# Shaping an antibody interface against a DUF3572 protein

The starting design is an antibody Fv, a paired heavy and light variable domain, directed at a DUF3572 domain-containing protein from Alphaproteobacteria.

Target sequence: MKAEQAETIALQAIAYIGANEYALNALMSQSGMGPDDLRENLTDPAFLAGIMDFLLADEGNLLAFCEEINCQPELIVSARRALPGAENLWDG

Starting design: VH: EVQLVQSGAEVKKPGSSVKVSCKASGYTFTKSTINWVRQAPGQGLEWMGEIIVLVLVTFYAQKFQGRVTITADKSTSTAYMELSSLRSEDTAVYYCARSPQKKKDRYAMDYWGQGTTVTVSS VL: DIQMTQSPSSLSASVGDRVTITCRISENIGNRFAWYQQKPGKAPKLLIYAADKLADGVPSRFSGSGSGTDFTLTISSLQPEDFATYYCQHTYGDEYTFGQGTKLEIK

In silico complex, binder last:
Amino acid sequence: MKAEQAETIALQAIAYIGANEYALNALMSQSGMGPDDLRENLTDPAFLAGIMDFLLADEGNLLAFCEEINCQPELIVSARRALPGAENLWDG
Amino acid sequence: EVQLVQSGAEVKKPGSSVKVSCKASGYTFTKSTINWVRQAPGQGLEWMGEIIVLVLVTFYAQKFQGRVTITADKSTSTAYMELSSLRSEDTAVYYCARSPQKKKDRYAMDYWGQGTTVTVSS
Amino acid sequence: DIQMTQSPSSLSASVGDRVTITCRISENIGNRFAWYQQKPGKAPKLLIYAADKLADGVPSRFSGSGSGTDFTLTISSLQPEDFATYYCQHTYGDEYTFGQGTKLEIK
């Protein structure tokens, strides 16, 4: 998967999370993120990687998102690998 | 260059709703946040909420939570604000205002629409 | 809740005067701060963003200063076209807040 496609999927994930009050609250509380991070960091690939990590860590949100965009979870894993810090998942 | 053109003045009865449009031109609409700000006669400016256009995520001032809905249509470069359960206190000029979508420290309302007068009277 | 107090509420000055308007914030907001000018019947116009950066097309007699909790707008040599109401605004956190406004009258 190309980085540009992965970034697009991550932006779609943010739109899903932002439309779901429980998911948005969970993202902000678990990551320490505030509204300013969403206002300012939407073009930062490292920020987008963190969004994908949040999504991949919560099966309920992952499956609901995949249903919304008509994809399989494997696509989300592929998108995460195309974003910064994927090699750290292997090391950790 | 950059323009925000709002829909025309409205006269409404208490209890009804109003929907104001804001058509953007002269820049990439998805690279912005659209804010809604109102000003009652003789009063100051009051922020109502925003939409981050790229992802269509909204944030609302607590005072308006539950009564305001902000939306955007990327295909027409148009943002909308709908205020429900109108009261006489909602009589104001309603502005849309752009903030550029930029990494850090540049968040300010640099271009404003002309304003839309909404009058709520029985 | 972030509290914001703009002062003075009104001010009279002569052409050529140096004018200072202040805004105090209950929390440290860094430089997430802006100043606007509004003339009667017109939309607000951005003067200063990021506390001290001059917006495009704004005359150099306008300047902003401060960080954290205390912010100042200065007009170094007041001109007749500077008759307006001035608003401060923070752009930090969950909600944005405007100051109450300062009405500047020129004698």

All structures and effects on binding described here come from computation, not experiment. Antibody residues carry the prefix H: (heavy) or L: (light), target residues have no prefix, and numbering runs sequentially along each chain.

The Fv sits on a largely helical surface. From CDR-H2, H:I52, H:L54, H:V55 and H:F59 cover hydrophobic residues including L11, I14, A15, L38 and L42. Beside them, R39 forms a salt bridge with H:E50, rests against H:Y107, and makes hydrogen bonds with H:Q101 and CDR-L3. L:R32 pairs with the acidic D36 and E40.

## Trial 1: L:G93N

Replacing L:G93 with asparagine is expected to reduce affinity. The backbone of this CDR-L3 glycine hydrogen-bonds to D36 and R39, whereas the variant yields no reliable binding pose. Glycine may allow a backbone shape or close approach that a side chain hinders.

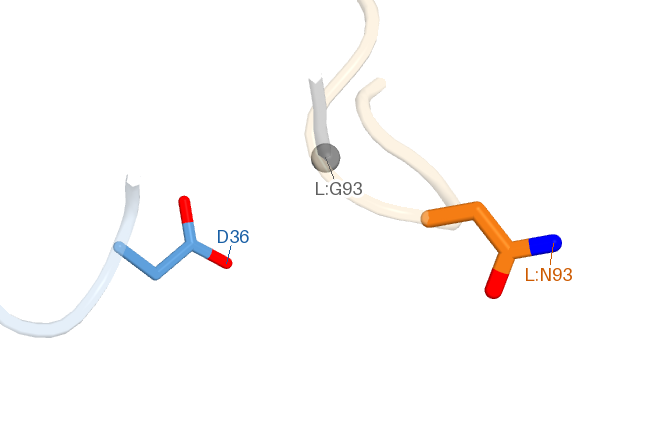
L:G93N is shown near D36, with the old side chain in gray, the new one in orange and target residues in blue. The close-ups each come from a single predicted structure, whose polar contacts are dashed; the text counts only contacts that most of the models share.

## Trial 2: H:Y107H

H:Y107H, in CDR-H3, is predicted to be advantageous and gives the best design so far. Tyrosine lies against R39; histidine keeps that contact and also touches and hydrogen-bonds to E40. Nearby, H:K103 now rests on E40 and H:R106 forms a salt bridge with it. The smaller polar ring may let the loop settle closer to this glutamate.

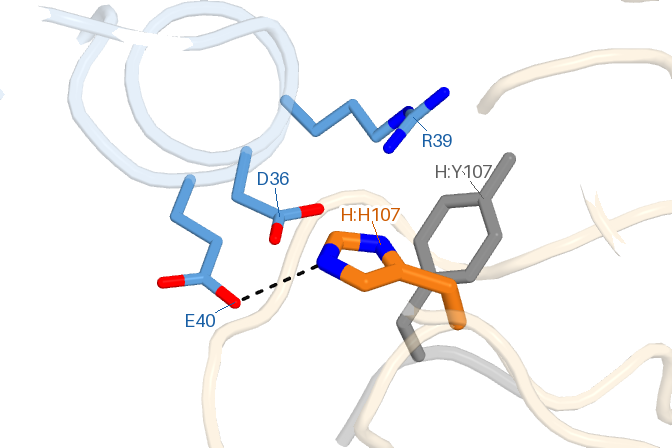
H:Y107H is shown with D36, R39 and E40.

## Trial 3: H:I52L

Leucine in place of H:I52 is predicted to be tolerated, without a gain, so isoleucine stays. Either residue nestles against L38 and R39. These isomers offer the same hydrophobic volume, which apparently matters more here than where the chain branches.

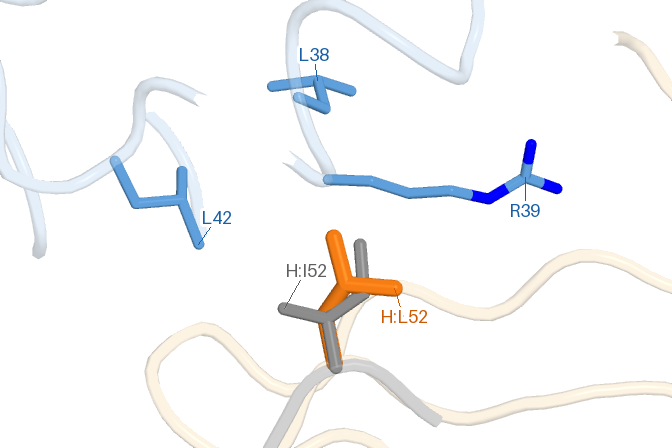
H:I52L is shown with L38, R39 and L42.

## Trial 4: H:H107 design with L:R32S

L:R32S is expected to leave affinity about the same and is not adopted. The CDR-L1 arginine forms salt bridges with D36 and E40, while serine makes no lasting contact. H:H107 gains a contact with D36, which may compensate. Salt bridges can also be worth less than they look, because charged groups must shed water to form them.

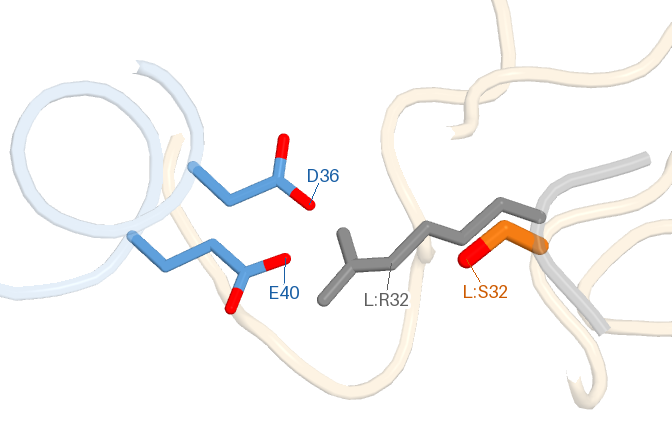
L:R32S is shown with D36 and E40.

## Trial 5: H:I52V

H:I52V is predicted to be severely damaging. Isoleucine reaches L38 and R39, but with valine no dependable pose emerges. Since leucine is tolerated, the likely problem is that valine, one carbon smaller, underfills the space.

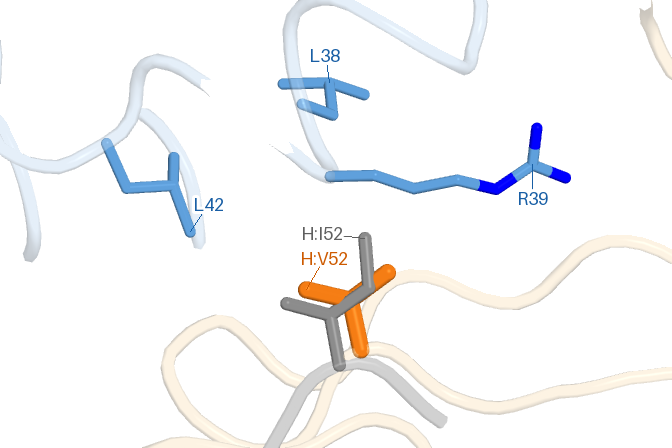
H:I52V is shown with L38, R39 and L42.

## Trial 6: H:I52N and H:H107R

Together, H:I52N and H:H107R are expected to reduce affinity sharply. The original residues contact L38, R39 and E40 between them; the variant cannot be placed with confidence. Asparagine brings a polar amide to a hydrophobic site, and arginine could repel R39, but their effects cannot be separated.

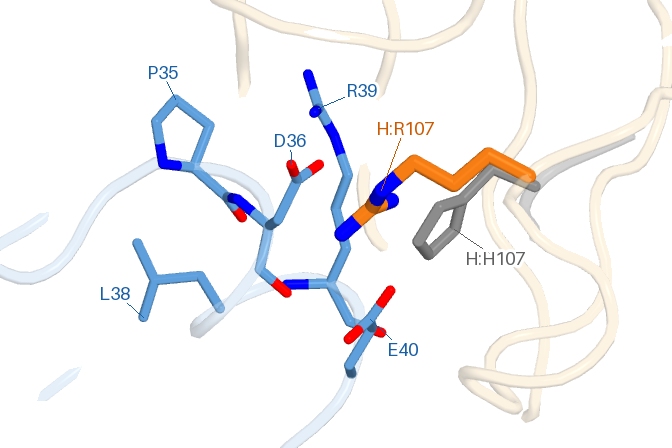
H:H107R is shown with P35, D36, L38, R39 and E40, the variant laid onto the earlier design's pose.

## Trial 7: H:E50D

The replacement H:E50D is expected to enhance affinity, and it joins H:H107 in the best design so far. In CDR-H2, glutamate both leans on R39 and forms a salt bridge with it. Aspartate keeps just the salt bridge, while H:Q101 gains contact with L42. A shorter acid may hold the arginine with less crowding and less flexibility to lose.

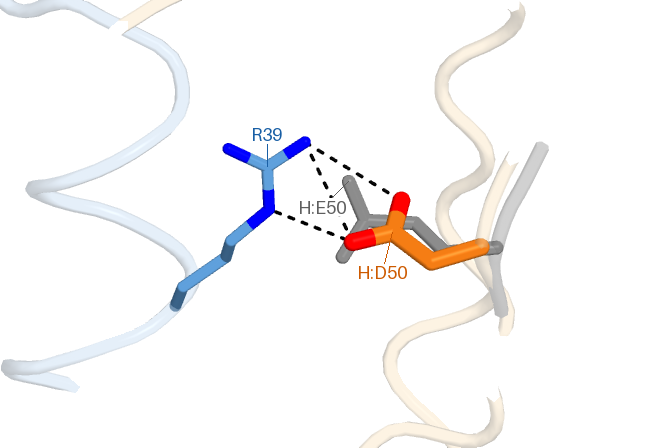
H:E50D is shown with R39.

## Trial 8: H:V55I

Isoleucine at H:V55 is predicted to be damaging, so valine remains. Valine touches L11, I14, A15 and L42. Isoleucine loses L11, and H:Q101 loses L42. The extra carbon probably nudges the loop out of a snug fit.

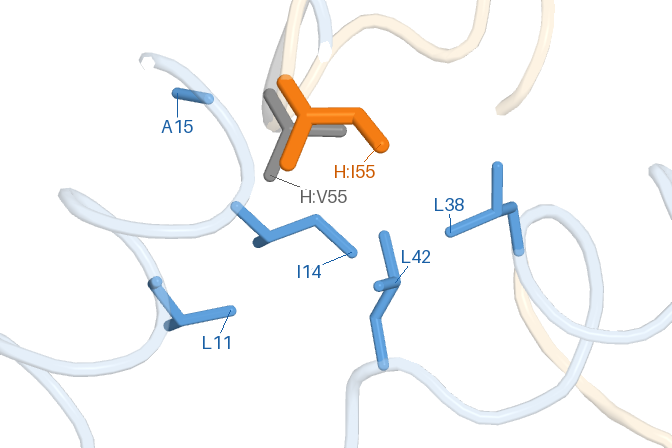
H:V55I is shown with L11, I14, A15, L38 and L42.

## Trial 9: H:I52Y

With H:I52Y, affinity is expected to fall. The antibody takes a different pose, in which tyrosine meets V77 instead of L38 and R39. The ring seems too bulky for the original site.

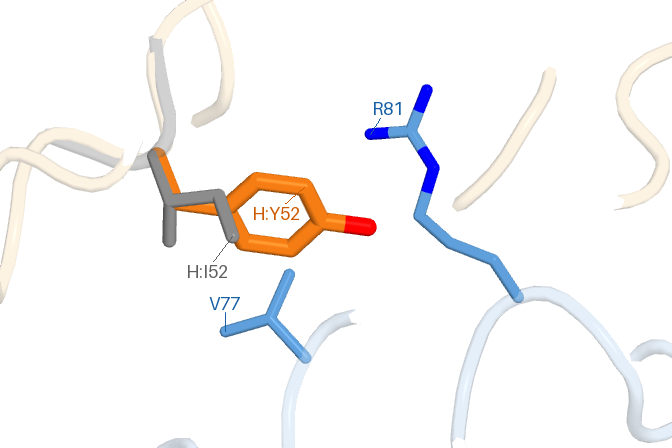
H:I52Y is shown with V77 and R81, the old binder laid onto the new pose.

## Trial 10: H:D105V and L:D94T

Combining H:D105V and L:D94T is predicted to be advantageous, and both enter the best design so far. Neither residue at H:105, in CDR-H3, holds a steady target contact. In CDR-L3, L:D94 by now only grazes P35 and R39, whereas threonine hydrogen-bonds to R39 through its backbone. H:Q101 trades its L42 contact for a hydrogen bond to the R39 backbone. Removing negative charge may suit a site containing D36 and E40, but neither replacement can be credited alone.

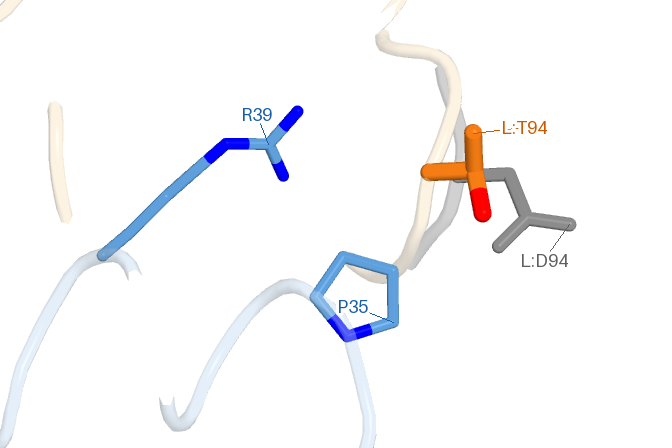
L:D94T is shown with P35 and R39.

## Trial 11: H:V57I

H:V57I is predicted to be tolerated but brings no advantage, so it is left out. This CDR-H2 valine brushes I14, G18 and L24, and isoleucine sits more firmly on G18 and L24. There seems to be room here, though filling it earns little.

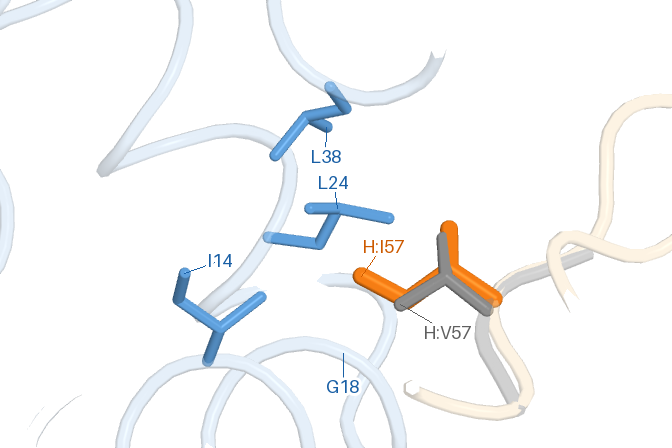
H:V57I is shown with I14, G18, L24 and L38.

## Trial 12: L:F33L

No real change in affinity is expected from L:F33L, and phenylalanine stays. Neither side chain at this CDR-L1 position engages the target, which fits the neutral result.

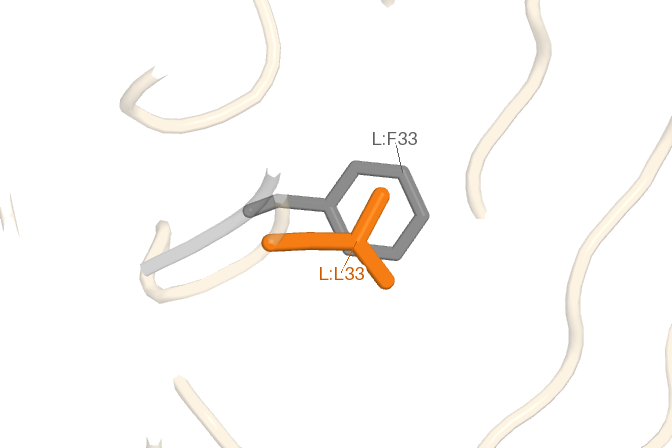
L:F33L is shown, with no target residue close enough to draw.

## Trial 13: H:L54F

Exchanging H:L54 for phenylalanine is expected to reduce affinity. Leucine spans L11 and L42, while phenylalanine retains only L11. The flat, rigid ring probably fits between them less well than a branched chain.

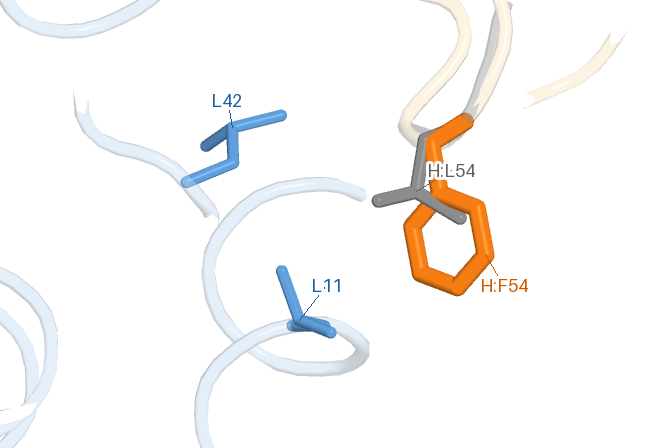
H:L54F is shown with L11 and L42.

## Trial 14: L:T91E

L:T91E is predicted to be highly damaging. The CDR-L3 threonine makes only glancing contact with D36, and the glutamate variant has no credible pose. A longer, negatively charged side chain plausibly crowds and repels that aspartate.

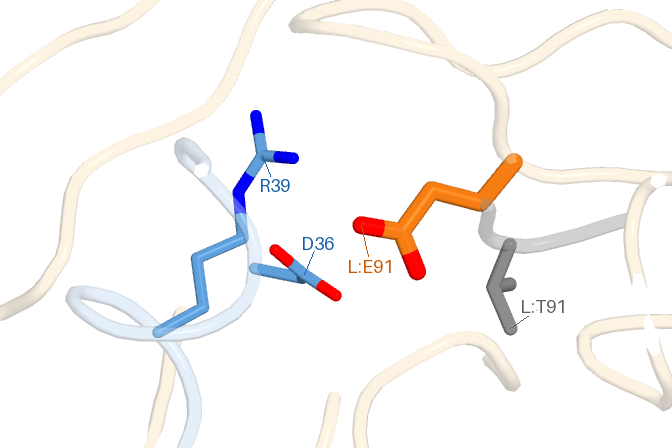
L:T91E is shown with D36 and R39.

## Trial 15: H:I52A

A large drop in affinity is expected from H:I52A. Where isoleucine presses on L38 and R39, alanine merely skims L38 and L42. New contacts from H:F59 to L38 and from H:Q101 to R39 and E40 do not make up for it. As with valine, the site appears underfilled.

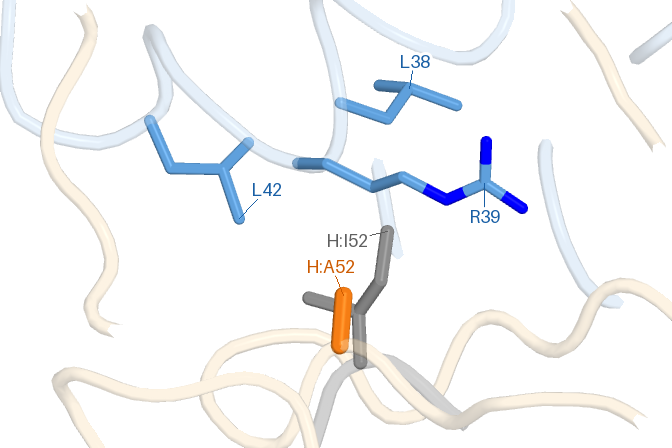
H:I52A is shown with L38, R39 and L42.

## What the target wants

The best design overall comes from trial 10 and carries H:E50D, H:D105V, H:Y107H and L:D94T. It is predicted to bind far better than the start, with a confidently modelled interface.

Final design: VH: EVQLVQSGAEVKKPGSSVKVSCKASGYTFTKSTINWVRQAPGQGLEWMGDIIVLVLVTFYAQKFQGRVTITADKSTSTAYMELSSLRSEDTAVYYCARSPQKKKVRHAMDYWGQGTTVTVSS VL: DIQMTQSPSSLSASVGDRVTITCRISENIGNRFAWYQQKPGKAPKLLIYAADKLADGVPSRFSGSGSGTDFTLTISSLQPEDFATYYCQHTYGTEYTFGQGTKLEIK

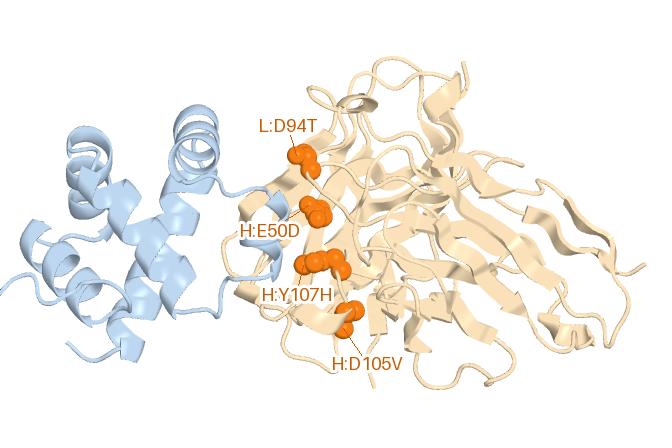
The final complex is shown with the target in pale blue, the binder in pale orange and side chains that differ from the start as orange spheres.

The predictions favor an interface centered on R39, with a short acid at H:50, histidine at H:107, and hydrogen bonds from H:Q101, L:Y96 and the backbones of L:G93 and L:T94. H:K103 and H:R106 meet E40, while the charge of L:R32 appears dispensable.

On the hydrophobic patch, they favor closely sized aliphatic side chains: isoleucine or leucine at H:52, leucine at H:54 and valine at H:55, with more latitude at H:57. They argue against shrinking H:52, placing aromatic rings at H:52 or H:54, enlarging H:55, replacing L:G93 with asparagine, or putting an acid at L:91 beside D36.